Side-chain preferences of a minibinder against a DUF4625 protein

The target was a DUF4625 domain-containing protein from unclassified Ignavibacteria, and the sequence used may cover just one domain. Its binding site was a face of beta strands and adjoining loops, mixing exposed hydrophobic side chains with acidic and neutral polar ones.

Target sequence: MKKYFILLSFLFIFGCGKKEETKLQAVNPEAAAFDMGDGASEVNASVIVKGFQQNEAGGFFNSELSYSVDLQRPDGTSAKNKFSDVMTNKVKEKLPDQQLNIQFELDSTFVEGKYKLVINIKDKNSAQTVTAEKEFDLGEE

Starting binder, 64 residues: GLSEAERRAIRREIIRELIQEVADEKFAFIQEHGISDEELPAVQAVYMELLRRRLRETFEEVLG

Backbone model:
Amino acid sequence: MKKYFILLSFLFIFGCGKKEETKLQAVNPEAAAFDMGDGASEVNASVIVKGFQQNEAGGFFNSELSYSVDLQRPDGTSAKNKFSDVMTNKVKEKLPDQQLNIQFELDSTFVEGKYKLVINIKDKNSAQTVTAEKEFDLGEE
Amino acid sequence: GLSEAERRAIRREIIRELIQEVADEKFAFIQEHGISDEELPAVQAVYMELLRRRLRETFEEVLG
Repeated sequence: MKKYFILLSFLFIFGCGKKEETKLQAVNPEAAAFDMGDGASEVNASVIVKGFQQNEAGGFFNSELSYSVDLQRPDGTSAKNKFSDVMTNKVKEKLPDQQLNIQFELDSTFVEGKYKLVINIKDKNSAQTVTAEKEFDLGEE
Repeated sequence: GLSEAERRAIRREIIRELIQEVADEKFAFIQEHGISDEELPAVQAVYMELLRRRLRETFEEVLG
């Protein structure tokens, strides 16, 4: 048992010490529209992101998630880049899974009907990307 | 009384604040209890109903 342990340690030394990448995942996308009372609607959405890479440097863990949101209209056409943001963290301990929050308005020119929210997520550290989708209804009922 | 413009502004603020508050509460619950991916839709349904109830109650309290 000691012989195999020493051999395994030797292999790690030759492996250059690079950290194994985690698999980026997006789970439980959510989206809903709420009437603002003036003909506009507030769209609120969220998604939970797992497996983003957190790079250790200088006693800190660094992470960077960029994300953008496209909206598919009931007629199948798209409104591109309705929301975008970058979540950047520099912390002394690794972060747990993160919730990305999305909020934007749709003015009265957006017809009522079933929309599809498309969330594009990129882990800037690993270059991995994932997409999450969620349908929601825009309308008075 | 409040003007129509003031009522609309208050409504918008209530919507944005309560949505963020409930979303934060839900995420904290998920992390605290280790909610599995299979359980997430059920938790979502509970928190969506909570949000709708709080919006209704807050609109009634503030905007009467």

The binder met this site with two helices. Every effect on binding described here was computed from a prediction model's assessment of the interface, and neither structures nor outcomes were measured. All mutations were in the binder, and each variant was made from and compared with the running best, initially the starting design.

L40K+L51F gave far lower predicted affinity. Binder L40 had rested against target V27, N28 and I48, and binder L51 against target F34. The variant could not be placed reliably on the target. A charge beside hydrophobic residues or a crowded aromatic ring might have been responsible, but the two effects were not separated.

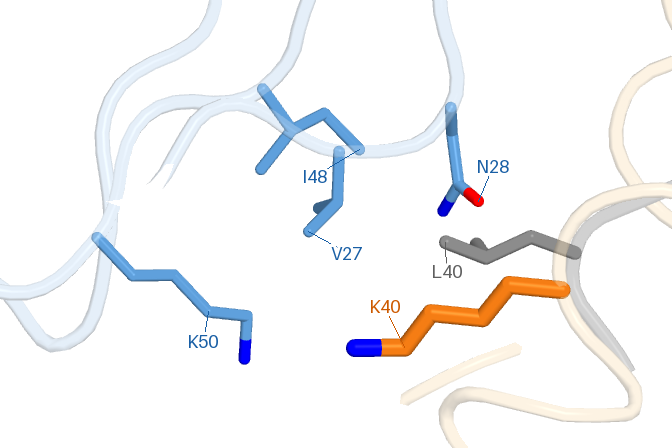
L40K near target V27, N28, I48 and K50, with the old side chain gray, the new one orange and target residues blue. These views use one predicted model apiece and draw its polar contacts as dashes; the text follows the consensus of the predictions, so the two can differ.

I30A left predicted affinity about the same. Shortening the side chain removed its contact with target I48, and binder F27 and L40 lost some packing, while binder M48 picked up target A32. The isoleucine appeared dispensable, but removing it offered no advantage.

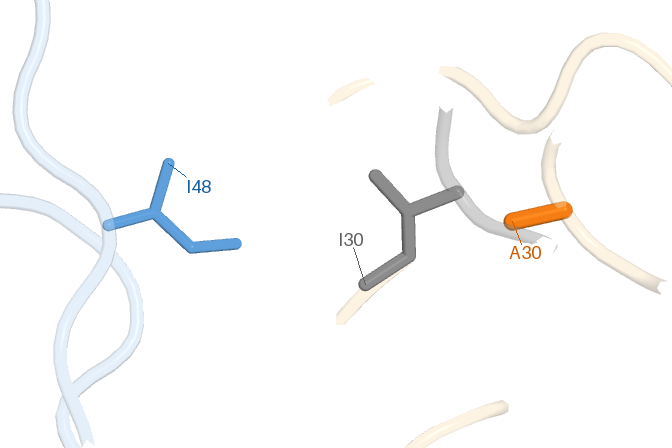
I30A beside target I48.

With R8M+R11D, predicted affinity was lower. Binder R8 had lain against target G37 and D38, and binder R11 had hydrogen-bonded to the backbone of target D35. The new binding arrangement was uncertain, though trading two positive charges for a negative one plausibly suited this acidic region poorly.

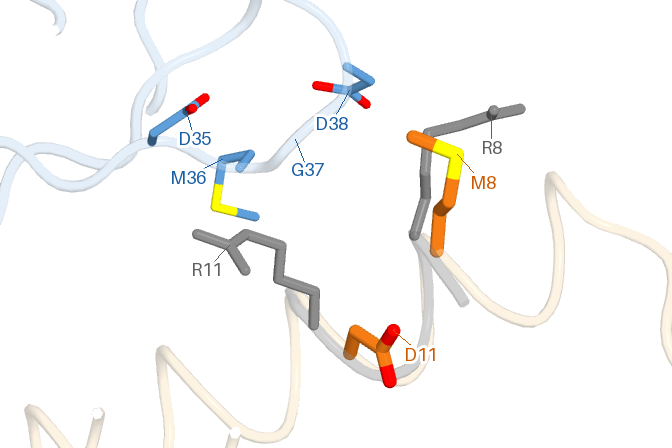
R8M+R11D laid onto the earlier design's pose, with target D35, M36, G37 and D38.

R8K made no appreciable difference to predicted affinity. Lysine kept both the positive charge and the contacts with target G37 and D38, suggesting that arginine's particular shape was not required.

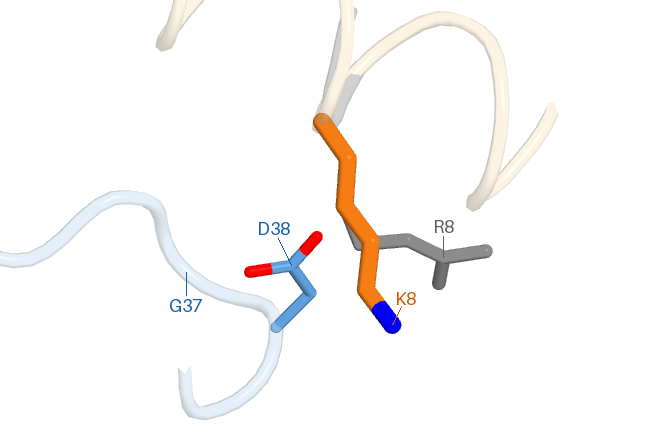
R8K next to target G37 and D38.

Predicted affinity also held steady with F27Y. Phenylalanine had leaned on target D97, Q98 and Q99, whereas tyrosine found no consistent partner. A new salt bridge between binder R12 and target E42 may have offset the loss.

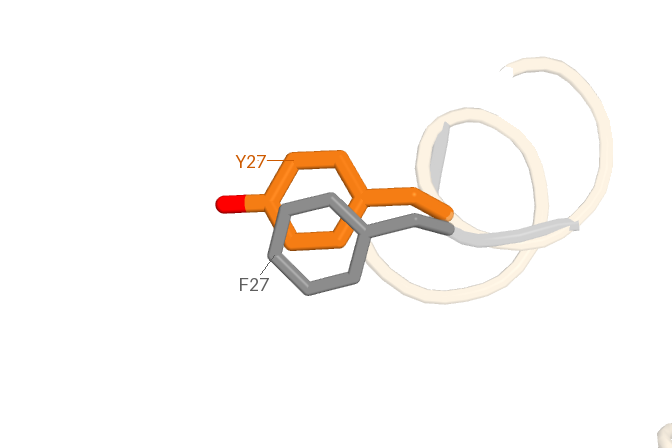
F27Y with the old binder laid onto the new pose and no target residue close enough to draw.

R11K was essentially neutral for predicted affinity. Lysine preserved the hydrogen bond to the backbone of target D35 and also touched target M36. The starting design remained the running best.

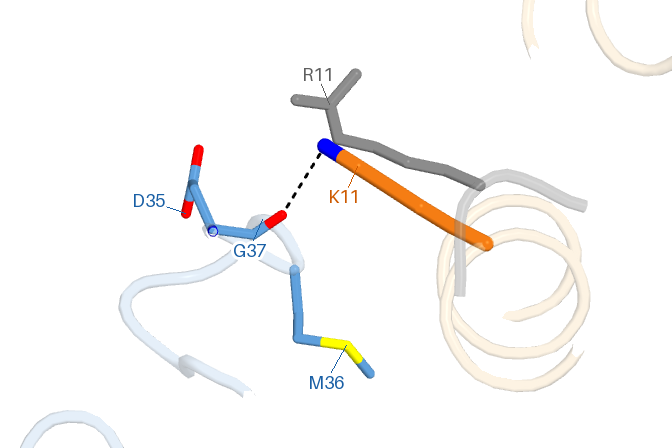
R11K alongside target D35, M36 and G37.

I19G produced far higher predicted affinity and became the running best. Isoleucine, in the first helix, had pressed against target F34 and N44, while glycine only grazed N44. Hydrogen bonds appeared from binder R16, K26 and Q31 to target Q103, S46 and D97, respectively, although K26 lost its salt bridge to target E30. Glycine usually destabilizes a helix, so a likely explanation is that removing the bulky side chain let the helix settle better against the strands.

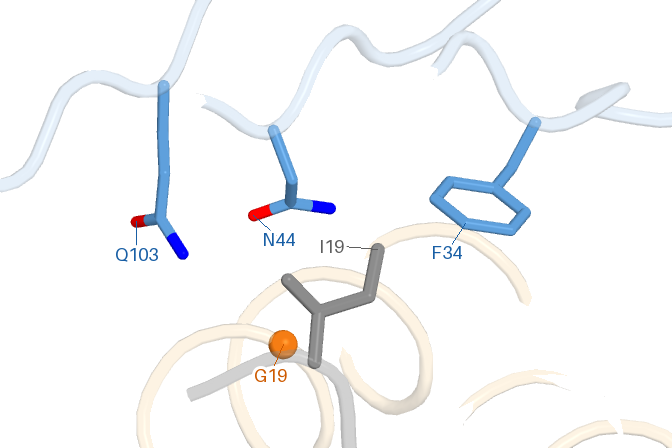
I19G facing target F34, N44 and Q103.

On that background, L40V+Q44R left predicted affinity little changed and was not kept. Valine retained leucine's contact with target N28 but not V27. Arginine stayed against target E30, lost glutamine's contact with target N28 and approached the like charge of target K134. Elsewhere, binder K26 regained its salt bridge while binder D37 lost its own to target K50, so gains and losses may have cancelled.

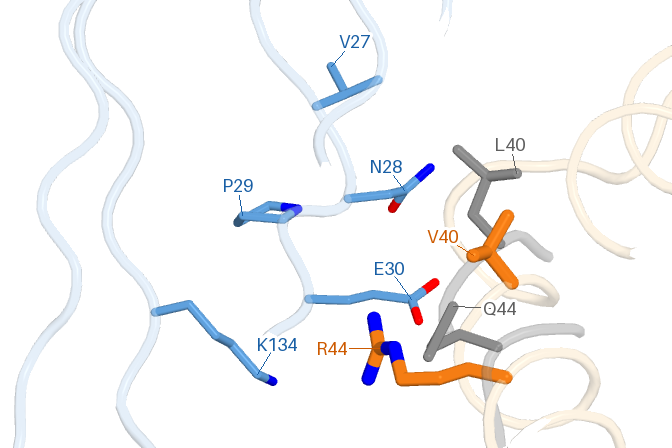
L40V+Q44R among target V27, N28, P29, E30 and K134.

Predicted affinity was higher with R11K+A23N, and both mutations were carried forward. Binder position 11 kept its contact with target M36 but let go of D35. Asparagine at binder position 23 preserved alanine's backbone hydrogen bond with target Q99 and added a hydrogen bond to target N44. Amides pair well because each can both donate and accept. Since R11K had been neutral earlier, A23N seemed the likelier contributor, though it was never tested alone.

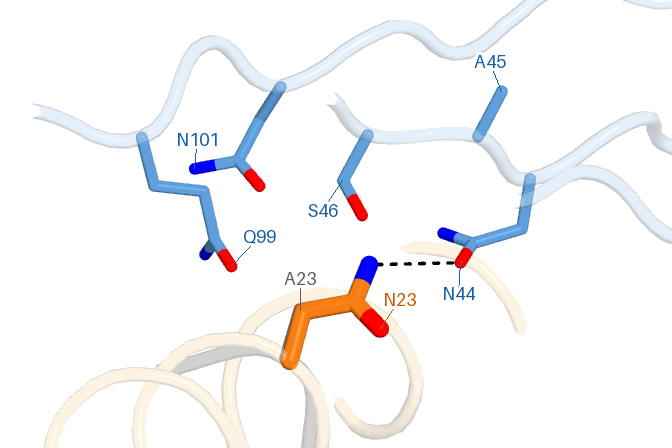
A23N with target N44, A45, S46, Q99 and N101.

L40V by itself raised predicted affinity and joined the running best. Valine touched target N28 just as leucine had, but binder D37 gained a backbone hydrogen bond with that residue, and binder K26 formed a salt bridge with target E30. The shorter side chain may have eased the second helix into place. Its earlier neutral result could reflect either the accompanying Q44R or the different background.

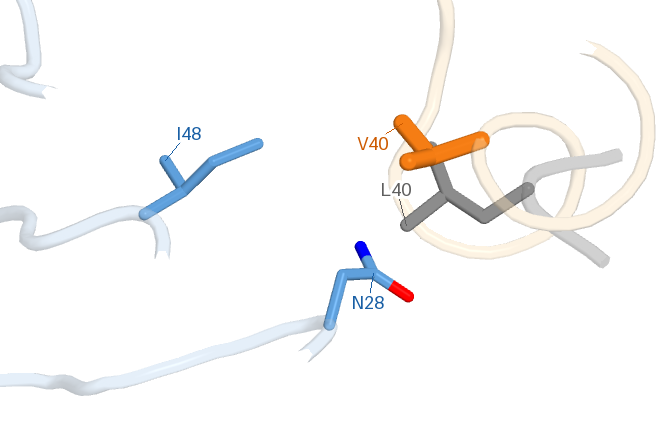
L40V near target N28 and I48.

Q31I+P41Y sent predicted affinity far lower. Glutamine had hydrogen-bonded to the backbone of target D97, which isoleucine, lacking a polar group, merely brushed. Proline had been in slight contact with target N28, and tyrosine made no lasting contact. Binder D37 also lost its backbone bond with target N28. The missing hydrogen bonds offered a plausible explanation, but neither mutation could be singled out.

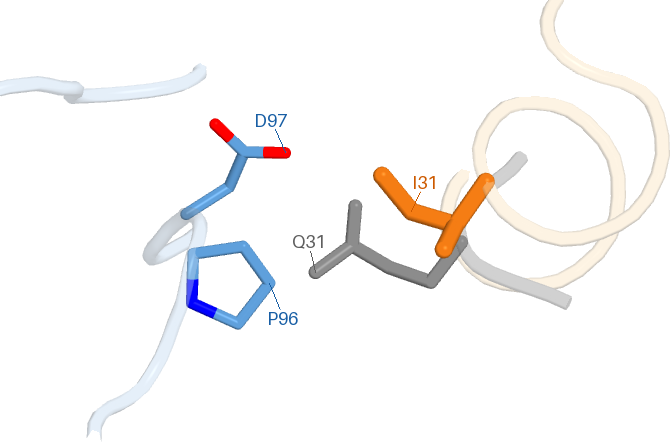
Q31I beside target P96 and D97.

D37T had little effect on predicted affinity and was not retained. Threonine gave up the salt bridge to target K50, kept the backbone hydrogen bond with target N28 and added packing against target V27. The charge pair therefore looked replaceable.

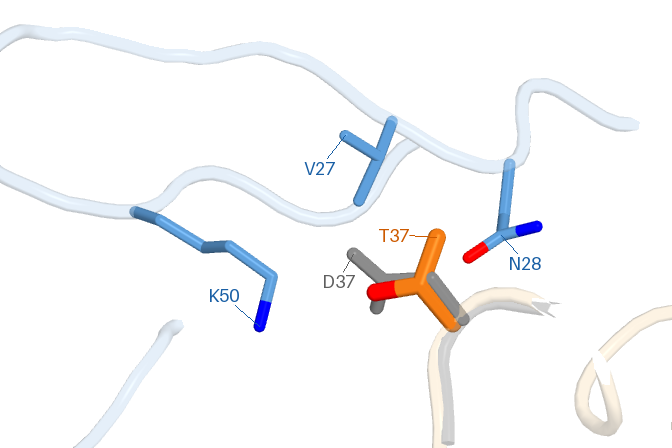
D37T next to target V27, N28 and K50.

With R16E, predicted affinity stayed about level. A salt bridge to target E42 became a close approach of like charges, yet packing against target E42 and Q103 persisted, and a backbone hydrogen bond with Q103 appeared. The contacts did not fully explain why the reversal cost so little. The running best kept arginine.

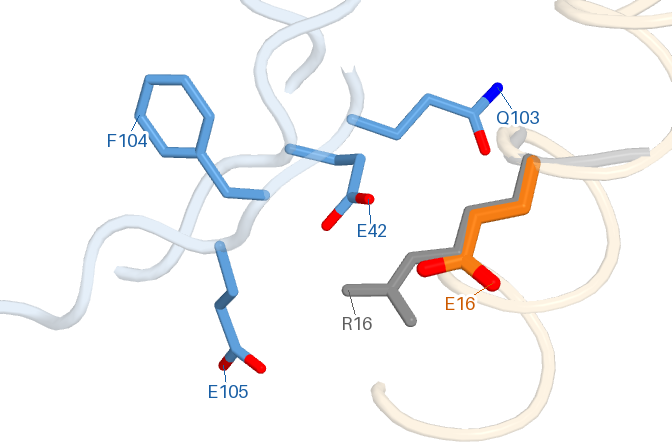
R16E with target E42, Q103, F104 and E105.

Predicted affinity was far lower for Q20Y+V40H. Binder Q20 had only skimmed target N44 and N101, while binder V40 had sat against target N28. No dependable model of the new complex emerged. Either larger ring could have obstructed the approach to the target, but that remained an inference.

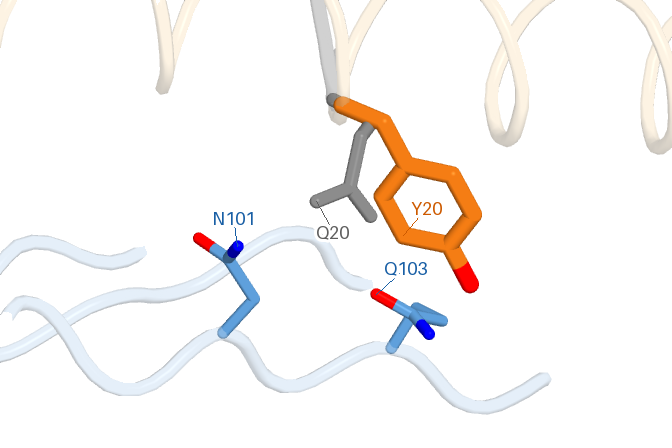
Q20Y laid onto the earlier design's pose, near target N101 and Q103.

K26F lowered predicted affinity. Lysine had formed a salt bridge with target E30 and hydrogen bonds with target S46 and Q99, whereas phenylalanine simply rested on target I48. The second helix also lost contacts, from binder D37, M48 and R52 to target N28, A32 and F34, respectively. Hydrophobic packing apparently could not replace the polar network.

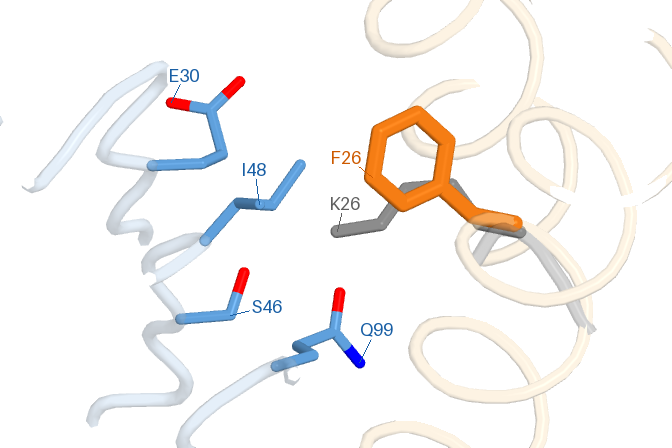
K26F among target E30, S46, I48 and Q99.

K11E left predicted affinity roughly where it was, so lysine stayed. Both side chains touched target M36, and binder R8 gained a salt bridge to target E105. This tolerance of an acid hinted that the earlier R8M+R11D loss involved more than the charge at position 11, although both the acid and the background differed.

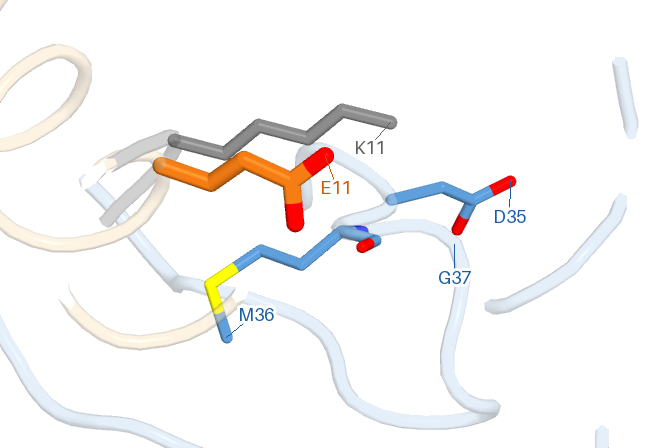
K11E alongside target D35, M36 and G37.

D37L resulted in lower predicted affinity. Leucine reached target V27 but lost both the salt bridge to target K50 and the backbone hydrogen bond with target N28. Threonine had shed the same salt bridge without penalty while keeping the backbone bond, which pointed to that bond, or the geometry allowing it, as the more important feature.

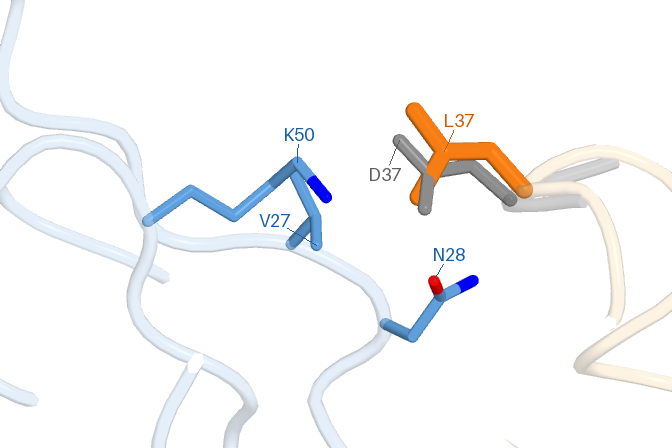
D37L near target V27, N28 and K50.

The best design overall was R11K+I19G+A23N+L40V, with far higher predicted affinity than the start and a confidently modelled interface.

Final sequence: GLSEAERRAIKREIIRELGQEVNDEKFAFIQEHGISDEEVPAVQAVYMELLRRRLRETFEEVLG

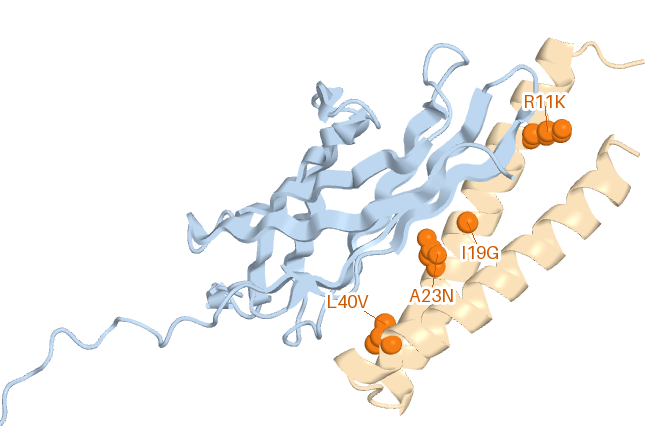
The final complex, with the target pale blue, the binder pale orange and the side chains that differ from the start as orange spheres.

Taken together, the predictions favored a first helix with minimal bulk at binder position 19 and polar side chains beyond it: asparagine at 23 for target N44, lysine at 26 for target E30, S46 and Q99, and probably glutamine at 31 for the backbone of target D97. Binder I15, M48, L51, R52 and L55 surrounded target F34, although none was varied alone. Binder R8, R12 and R16 paired with the target's acidic residues, but single charge reversals at binder positions 11 and 16 were tolerated.

On the second helix, the predictions favored compact residues beside target N28, namely valine at binder position 40 and aspartate or threonine at 37. They disfavored isoleucine at 19, phenylalanine at 26 and leucine at 37. The paired variants also argued, less specifically, against lysine or histidine at 40, aromatic rings at 20, 41 or 51, isoleucine at 31, and removing the positive charges at 8 and 11 together.